# Minibinder design against a luciferase-like domain-containing protein

The target is a luciferase-like domain-containing protein from a Chloroflexota bacterium.

Target sequence: MGSIESARAIRALLRGESVSREGHYRFDDLRLLPLPLQEHLPIMIGGSGERKTLRTVARYADLWNAMGEVDVLRHKVEVLRRHCDEVGRDPGEIEFTAGCKPILRDTEAEARRVWGAQMEHNRTPVANVIDDDTFWVGTPEQVAGEMRARRDIGFGTFIAEMAAPYDEETLERSIGEVKPMVDAA

Starting binder: MKKKDKDERFPKLVFQALDDDGDVVMELQIRDNSKEEQKELLKLFKKMLKPFEKKMKKKKKKKKKK

The predicted pose of the binder on its target:
Amino acid sequence: MGSIESARAIRALLRGESVSREGHYRFDDLRLLPLPLQEHLPIMIGGSGERKTLRTVARYADLWNAMGEVDVLRHKVEVLRRHCDEVGRDPGEIEFTAGCKPILRDTEAEARRVWGAQMEHNRTPVANVIDDDTFWVGTPEQVAGEMRARRDIGFGTFIAEMAAPYDEETLERSIGEVKPMVDAA
Amino acid sequence: MKKKDKDERFPKLVFQALDDDGDVVMELQIRDNSKEEQKELLKLFKKMLKPFEKKMKKKKKKKKKK
Repeated sequence: MGSIESARAIRALLRGESVSREGHYRFDDLRLLPLPLQEHLPIMIGGSGERKTLRTVARYADLWNAMGEVDVLRHKVEVLRRHCDEVGRDPGEIEFTAGCKPILRDTEAEARRVWGAQMEHNRTPVANVIDDDTFWVGTPEQVAGEMRARRDIGFGTFIAEMAAPYDEETLERSIGEVKPMVDAA
Repeated sequence: MKKKDKDERFPKLVFQALDDDGDVVMELQIRDNSKEEQKELLKLFKKMLKPFEKKMKKKKKKKKKK
């Protein structure tokens, strides 16, 4: 639900203003009550569209969530920064968050075995996800490398998606091993 | 790249547990937490995931029989 019209309406409602939905009108003079306890409630916007989505992020987002290869993300950061310049906004006001699907083990081979078992458990054919670069399957050092590469282009927050069965070892080692590695280098 | 002076130099980590429909059903945020707080949050998160995981197995069984 990353529509520019929806983000504009949500921000206005959070400020206590009335809205009509442009383009796909379904309501007139809608107001939000009670208002949020926070004076400024953060809005996170995700999505892949460079023109409409990233312009909406530049105008209205407090957090931006993105997934993809580093080169693709680097380009999107450049596009986002240009949109920010166009509207006079400091891109530092936006928290860049990167999505990922980590699986950590002592060796890449062991991590890949766990990945295969998870795909089988969820009935996901490996052929459908073999080129999915949001899976970070490997050692703590390899996953730290994925995070560091994205940190170097502006991403300070990582959102790890976990499907069942929930991989407790990856959860524990991401916090205890990977997090310190990313800052140390 | 944001400039960081303290423990905020470490990346912030968010873990989202997803159900079979891809919806987030539980979230753990590790941000500026102390090591002790991180251990307690992680312990609670793992404890709460177990019953939810069991519920999803039952839901999958019912779907298959229909």

Every structure and change in binding described here is a prediction, not a measurement.

Trial 1. The predicted verdict on L18K+V25I+K50N is reduced binding. In the binder's first strand, K18 keeps leucine's backbone hydrogen bonds to target M162 and Y166 and adds a salt bridge to E161. In the binder's helix, N50 gives up lysine's salt bridge to target E168, while I25, like valine, only grazes Y166. The new charge pair apparently cannot offset the other changes.

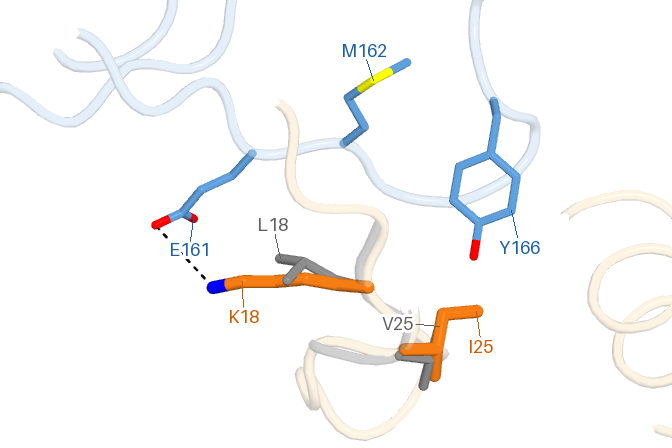
L18K and V25I near target E161, M162 and Y166, with old side chains gray, new ones orange and target residues blue. These views use one predicted model apiece and draw its polar contacts as dashes; the description keeps to bonds found in a majority of the models.

Trial 2. In silico, the affinity of K46R+E53Q+K64E declines relative to the starting binder. K46 lies against target E168 and L171 and pairs with E172, whereas arginine keeps only the E168 contact. Q53 hydrogen-bonds to the backbone of target P165 instead of Y166. E64 removes a like-charge approach to target R123, but lost salt bridges, including binder K50's to E168, may matter more.

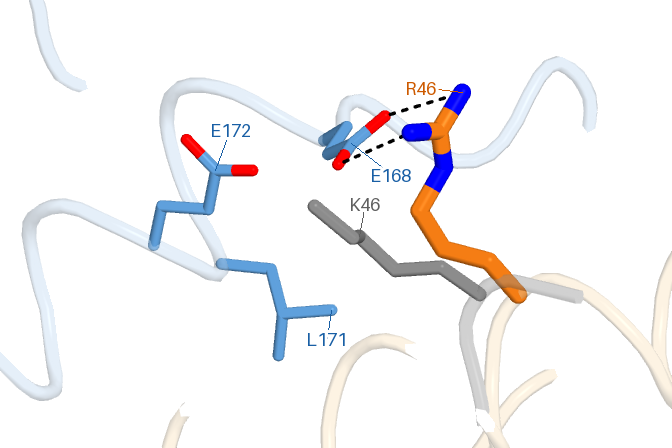
K46R beside target E168, L171 and E172.

Trial 3. The model suggests that F15A+L18N+L42F leaves affinity far lower than before. No reliable bound structure emerges, so only the old contacts offer clues. Binder F15 nestles among target A160, M162, L171, S174 and I175, L18 lies along E161, and L42 rests on L171, E172 and I175. Alanine could leave a cavity and the new phenylalanine could crowd the target helix, but these effects cannot be separated from that of the polar N18.

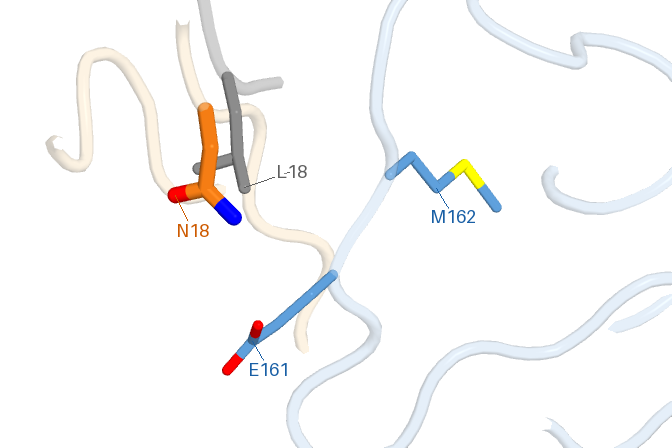
L18N with target E161 and M162.

Trial 4. Introduced into the binder, I30V+E53Y+K64W is expected to compromise affinity. V30, in the second strand, still meets target I175 and K179 with a smaller side chain, and W64 finds no lasting partner. Y53 reaches target A164 and hydrogen-bonds to H121, but drops glutamate's bond to the Y166 backbone. That bond may be worth more than the ring's wider reach.

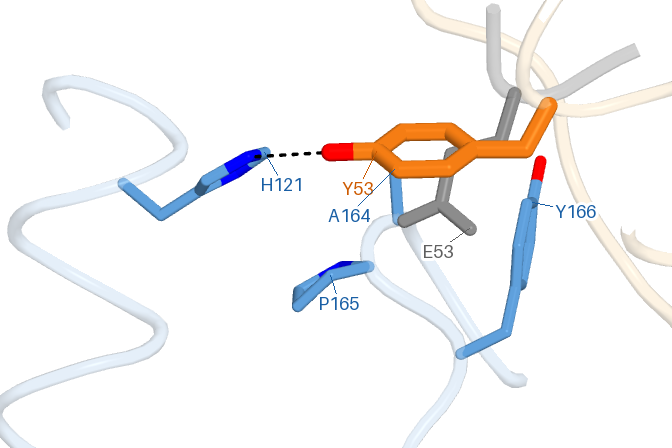
E53Y among target H121, A164, P165 and Y166.

Trial 5. For L13I+E53Q+M56S, the computed consequence is that binding worsens. In the first strand, I13 keeps leucine's contacts with target M147 and K179 but not I175. This time Q53 preserves the hydrogen bond to the target Y166 backbone. The short, polar S56 loses methionine's contact with Y166, so thinner hydrophobic cover is a possible cause, along with the loss of salt bridges from binder R31 and K50.

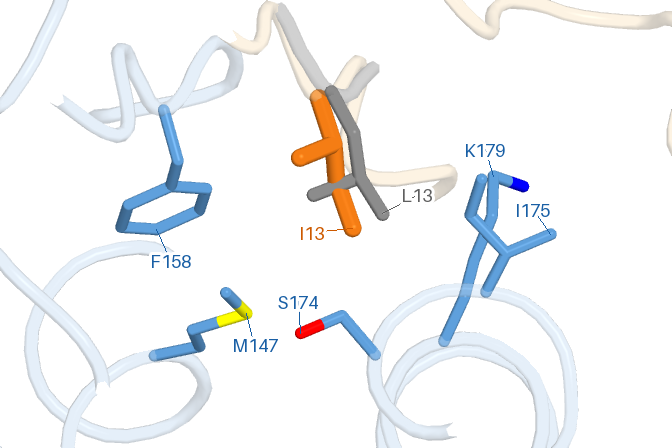
L13I near target M147, F158, S174, I175 and K179.

Trial 6. The F10A+P11A+R31Q variant is predicted to be better able to bind the target. All three sites lie in binder loops. A10, like phenylalanine, only brushes the target. A11 gives up proline's packing against target K179 and V182, but keeps F158 and hydrogen-bonds through its backbone to D183 as well as K179, plausibly because alanine has the backbone NH that proline lacks.

Q31 trades arginine's salt bridge with target E95 for a backbone hydrogen bond to K179. As the binder resettles, its K12 takes over E95, and its L13 moves from I175 toward F158. No single substitution can be credited, and all three are carried forward in the best design so far.

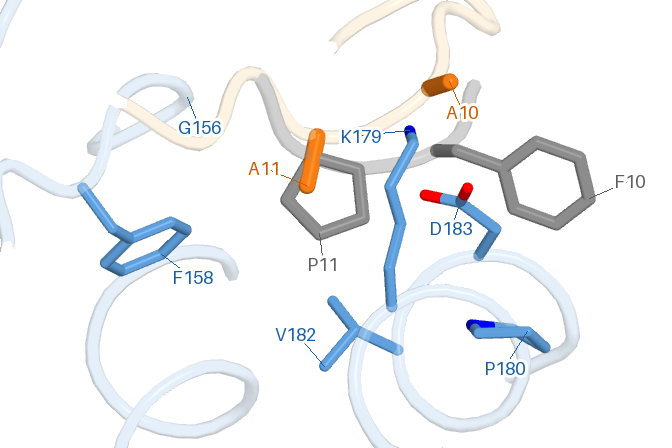
P11A and F10A near target F158, K179, V182 and D183.

Trial 7. The modelled verdict on A11G+L18F+I30V is reduced binding. G11 keeps the backbone bonds to target K179 and D183, but without a methyl group it loses F158 and probably loosens the loop. F18 retains its backbone bonds but loses leucine's packing against target M162, while V30 keeps isoleucine's partners. The binder shifts, and its L13 exchanges target M147 for I175.

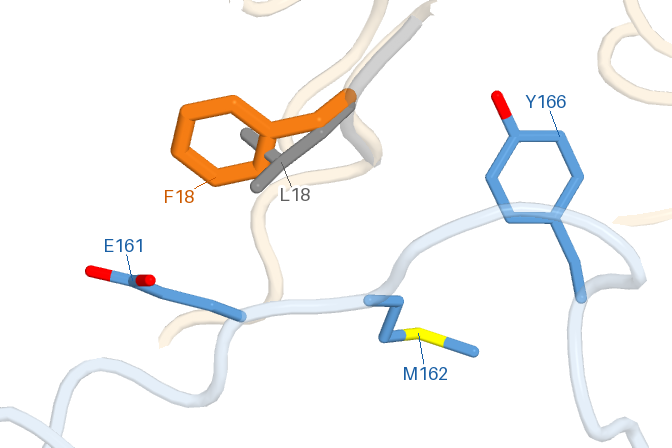
L18F beside target E161, M162 and Y166.

Trial 8. In silico, the affinity of F15Y+L18I+Q31W falls far below that of the best design so far. Y15 hydrogen-bonds to target S174 but loses I175, and its hydroxyl may be costly to bury in this largely nonpolar pocket. I18 packs against target A163 in place of M162, and W31 merely preserves the backbone bond to K179. Binder R9 also approaches the like-charged target R151. Both large drops so far involve position 15, but both also involve position 18.

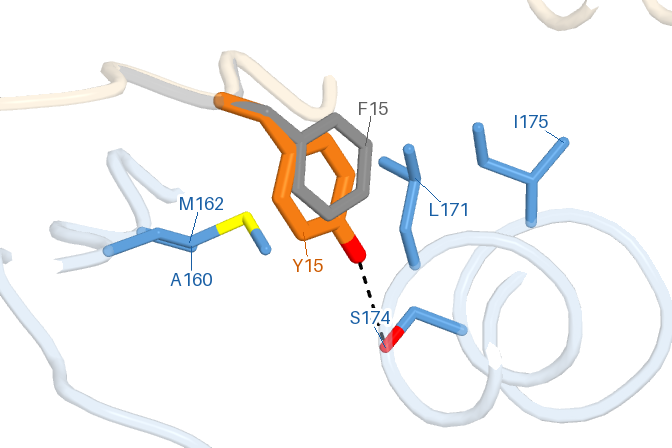
F15Y among target A160, M162, L171, S174 and I175.

Trial 9. The model suggests that L42I+F52L+K57E leaves affinity higher than before. All three sit in the binder's helix. I42 keeps target E172 and I175 while releasing L171, and L52 lightly touches Y166, where F52 by now has no stable contact. E57 hydrogen-bonds to target H121, whereas lysine had no partner. The binder adjusts, and its L13 regains I175. The new bond and a better seated helix are both plausible causes, and the three substitutions are carried forward together.

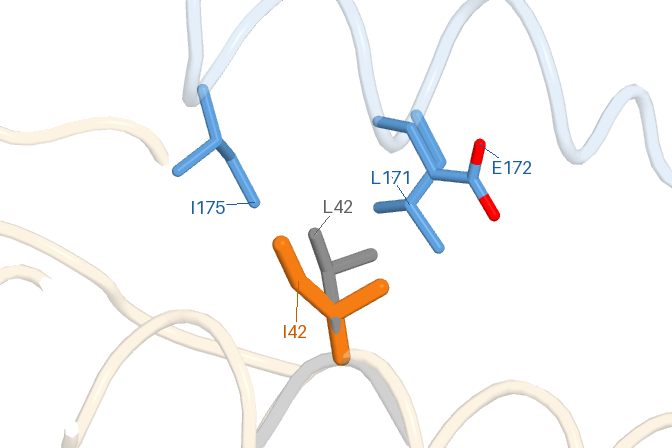
L42I near target L171, E172 and I175, with the old binder superimposed on the new pose.

Trial 10. Introduced into the binder, K6V+E40I+M48R gives a predicted affinity that is essentially conserved. Loop position 6 and helix positions 40 and 48 make no persistent target contact before or after, which probably explains why they tolerate such different chemistry. The binder moves somewhat, and the substitutions are not kept.

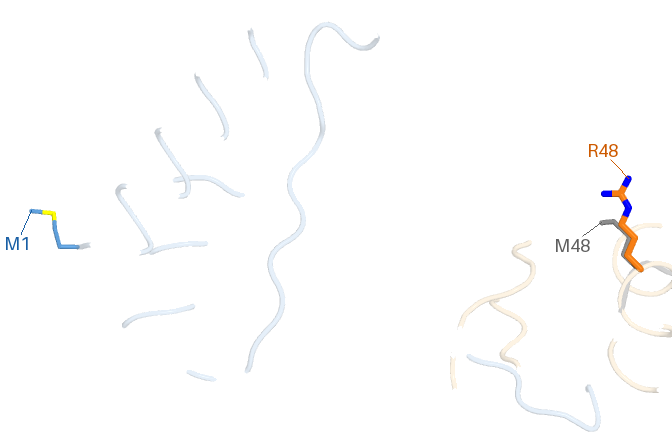
M48R, with target M1.

Trial 11. With D32T+E37R+M56L, computed binding worsens. Binder positions 32 and 37 previously had no firm partners. Now T32 skims target D29 and K179, and R37 forms a salt bridge with target D28. L56 has only a light hold on target Y166, where methionine sat firmly. The binder shifts, and a hydrogen bond from its N33 to K179 replaces the backbone bond from Q31, perhaps a poor exchange.

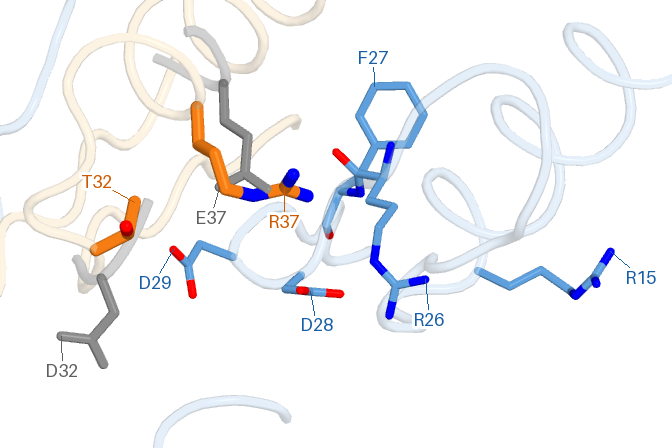
E37R and D32T near target R15, D28 and D29.

Trial 12. The E37R+M56L+K60R variant is expected to be about as able to bind as the best design so far. Here R37 has no stable partner, and L56 keeps the contact with target Y166. R60 hydrogen-bonds to target H121 and N122, where lysine bonded to the side chain and backbone of H121. Since E37R and M56L are tolerated here, suspicion for the previous decline falls on D32T, although K60R could be compensating. Nothing is carried forward.

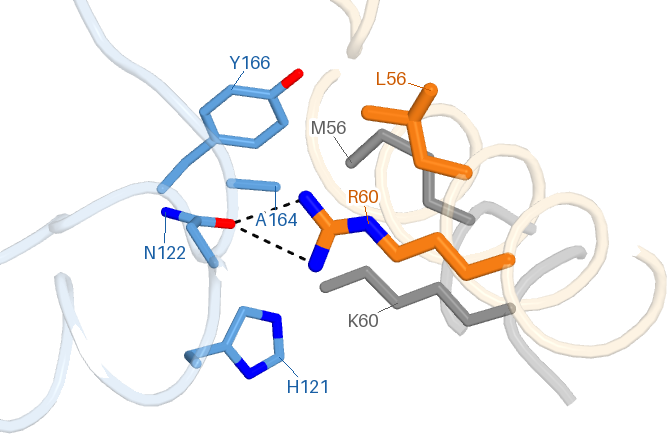
K60R and M56L near target H121, N122, A164 and Y166.

Trial 13. The predicted verdict on M48R+K55E+M56L is roughly unchanged binding. Binder positions 48 and 55 stay clear of the target, and L56 only brushes target A164 and Y166, while binder A11 picks up target R151. Methionine's closer contact with Y166 therefore seems dispensable when leucine replaces it. The best design so far stays the same.

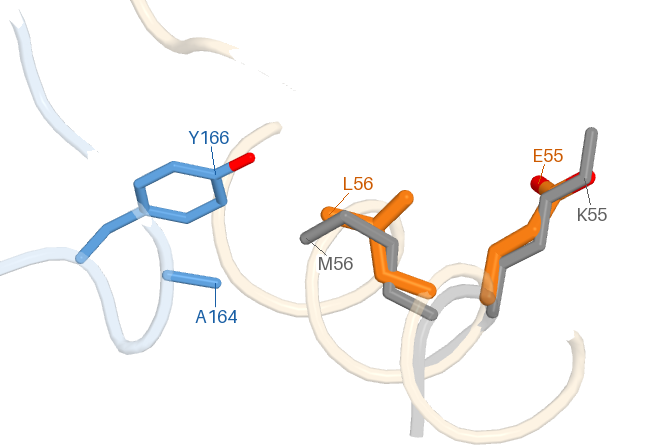
M56L and K55E, with target A164 and Y166.

Trial 14. In silico, the affinity of I30L+Q38D+L44I declines steeply relative to the best design so far. L30 keeps target I175 but loses K179, and neighbouring binder Q31 loses its backbone bond to K179 as the binder moves. The short, charged D38 gives up glutamine's contact with I175, and I44 loses a faint touch on target S6. A weaker grip around I175 and K179 is the likeliest explanation.

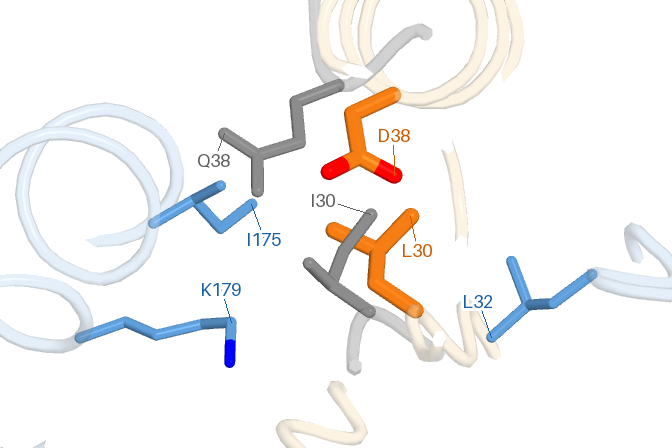
I30L and Q38D near target L32, I175 and K179.

Trial 15. The model suggests that L28S+D32Y+Q38R leaves affinity much lower than before. S28 loses leucine's slight contacts with target L171 and I175. The previously unengaged position 32, now tyrosine, hydrogen-bonds to the I175 backbone, and R38 reaches target G176 as well as I175. The binder shifts, its F45 gaining I175 and its L13 losing it. These contacts hardly explain so large a drop, though a serine in the second strand might destabilize the binder's own fold.

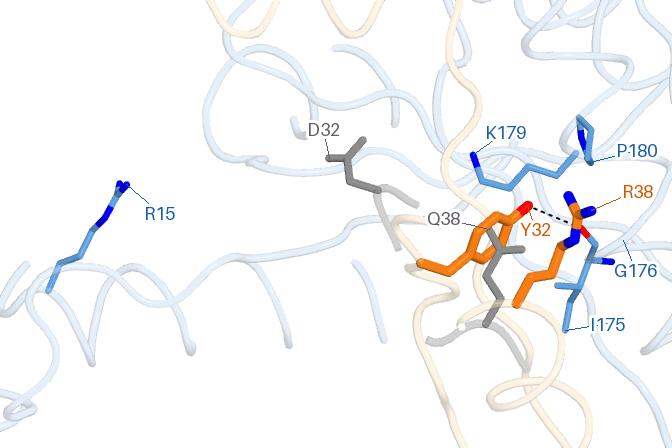
Q38R and D32Y near target I175, G176, K179 and P180.

The best design overall comes from trial 9. It carries F10A+P11A+R31Q+L42I+F52L+K57E, has a confidently modelled interface and is predicted to bind better than the starting binder.

Final binder: MKKKDKDERAAKLVFQALDDDGDVVMELQIQDNSKEEQKELIKLFKKMLKPLEKKMEKKKKKKKKK

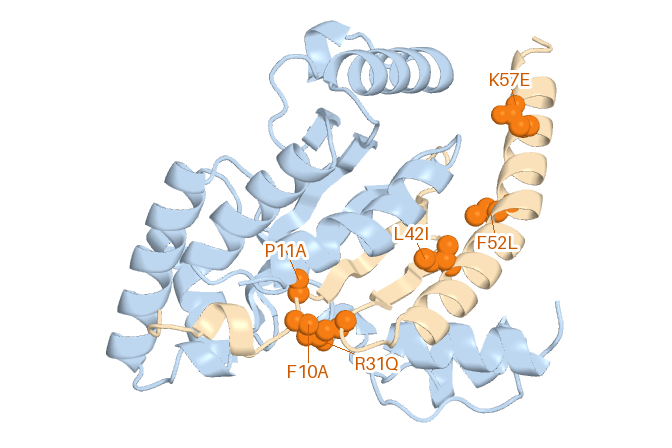
The final complex, with the target pale blue, the binder pale orange and side chains that differ from the start as orange spheres.

The predictions favor a binder whose first strand pairs, backbone to backbone, with target G156, F158, A160 and M162. On that strand they favor leucine at 13 against target M147, F158 and I175, phenylalanine at 15 in the pocket around M162 and L171, and leucine at 18. Alanine at 11 offers both a methyl group for target F158 and a backbone that bonds to K179 and D183, while lysine at 12 pairs with E95.

Along the target's helical face, the favored binder covers L171 and I175 with I30, Q38, I42 and F45, holds K179 through the backbone of Q31, and meets the acidic E172 and E168 with K46 and K50. Further along, binder L49, E53 and a nonpolar residue at 56 surround target Y166, and the polar E57 and K60 hydrogen-bond to H121.

The predictions argue against shrinking F15 or adding a hydroxyl to it, replacing L18 or E53, putting glycine at 11, giving up the helix's salt bridges, or disturbing positions 28, 30, 32 and 38. These cautions all rest on combined substitutions, so individual blame is uncertain. Binder positions 6, 40, 48 and 55 appear tolerant, and an extra salt bridge or hydrogen bond does not by itself ensure better predicted binding.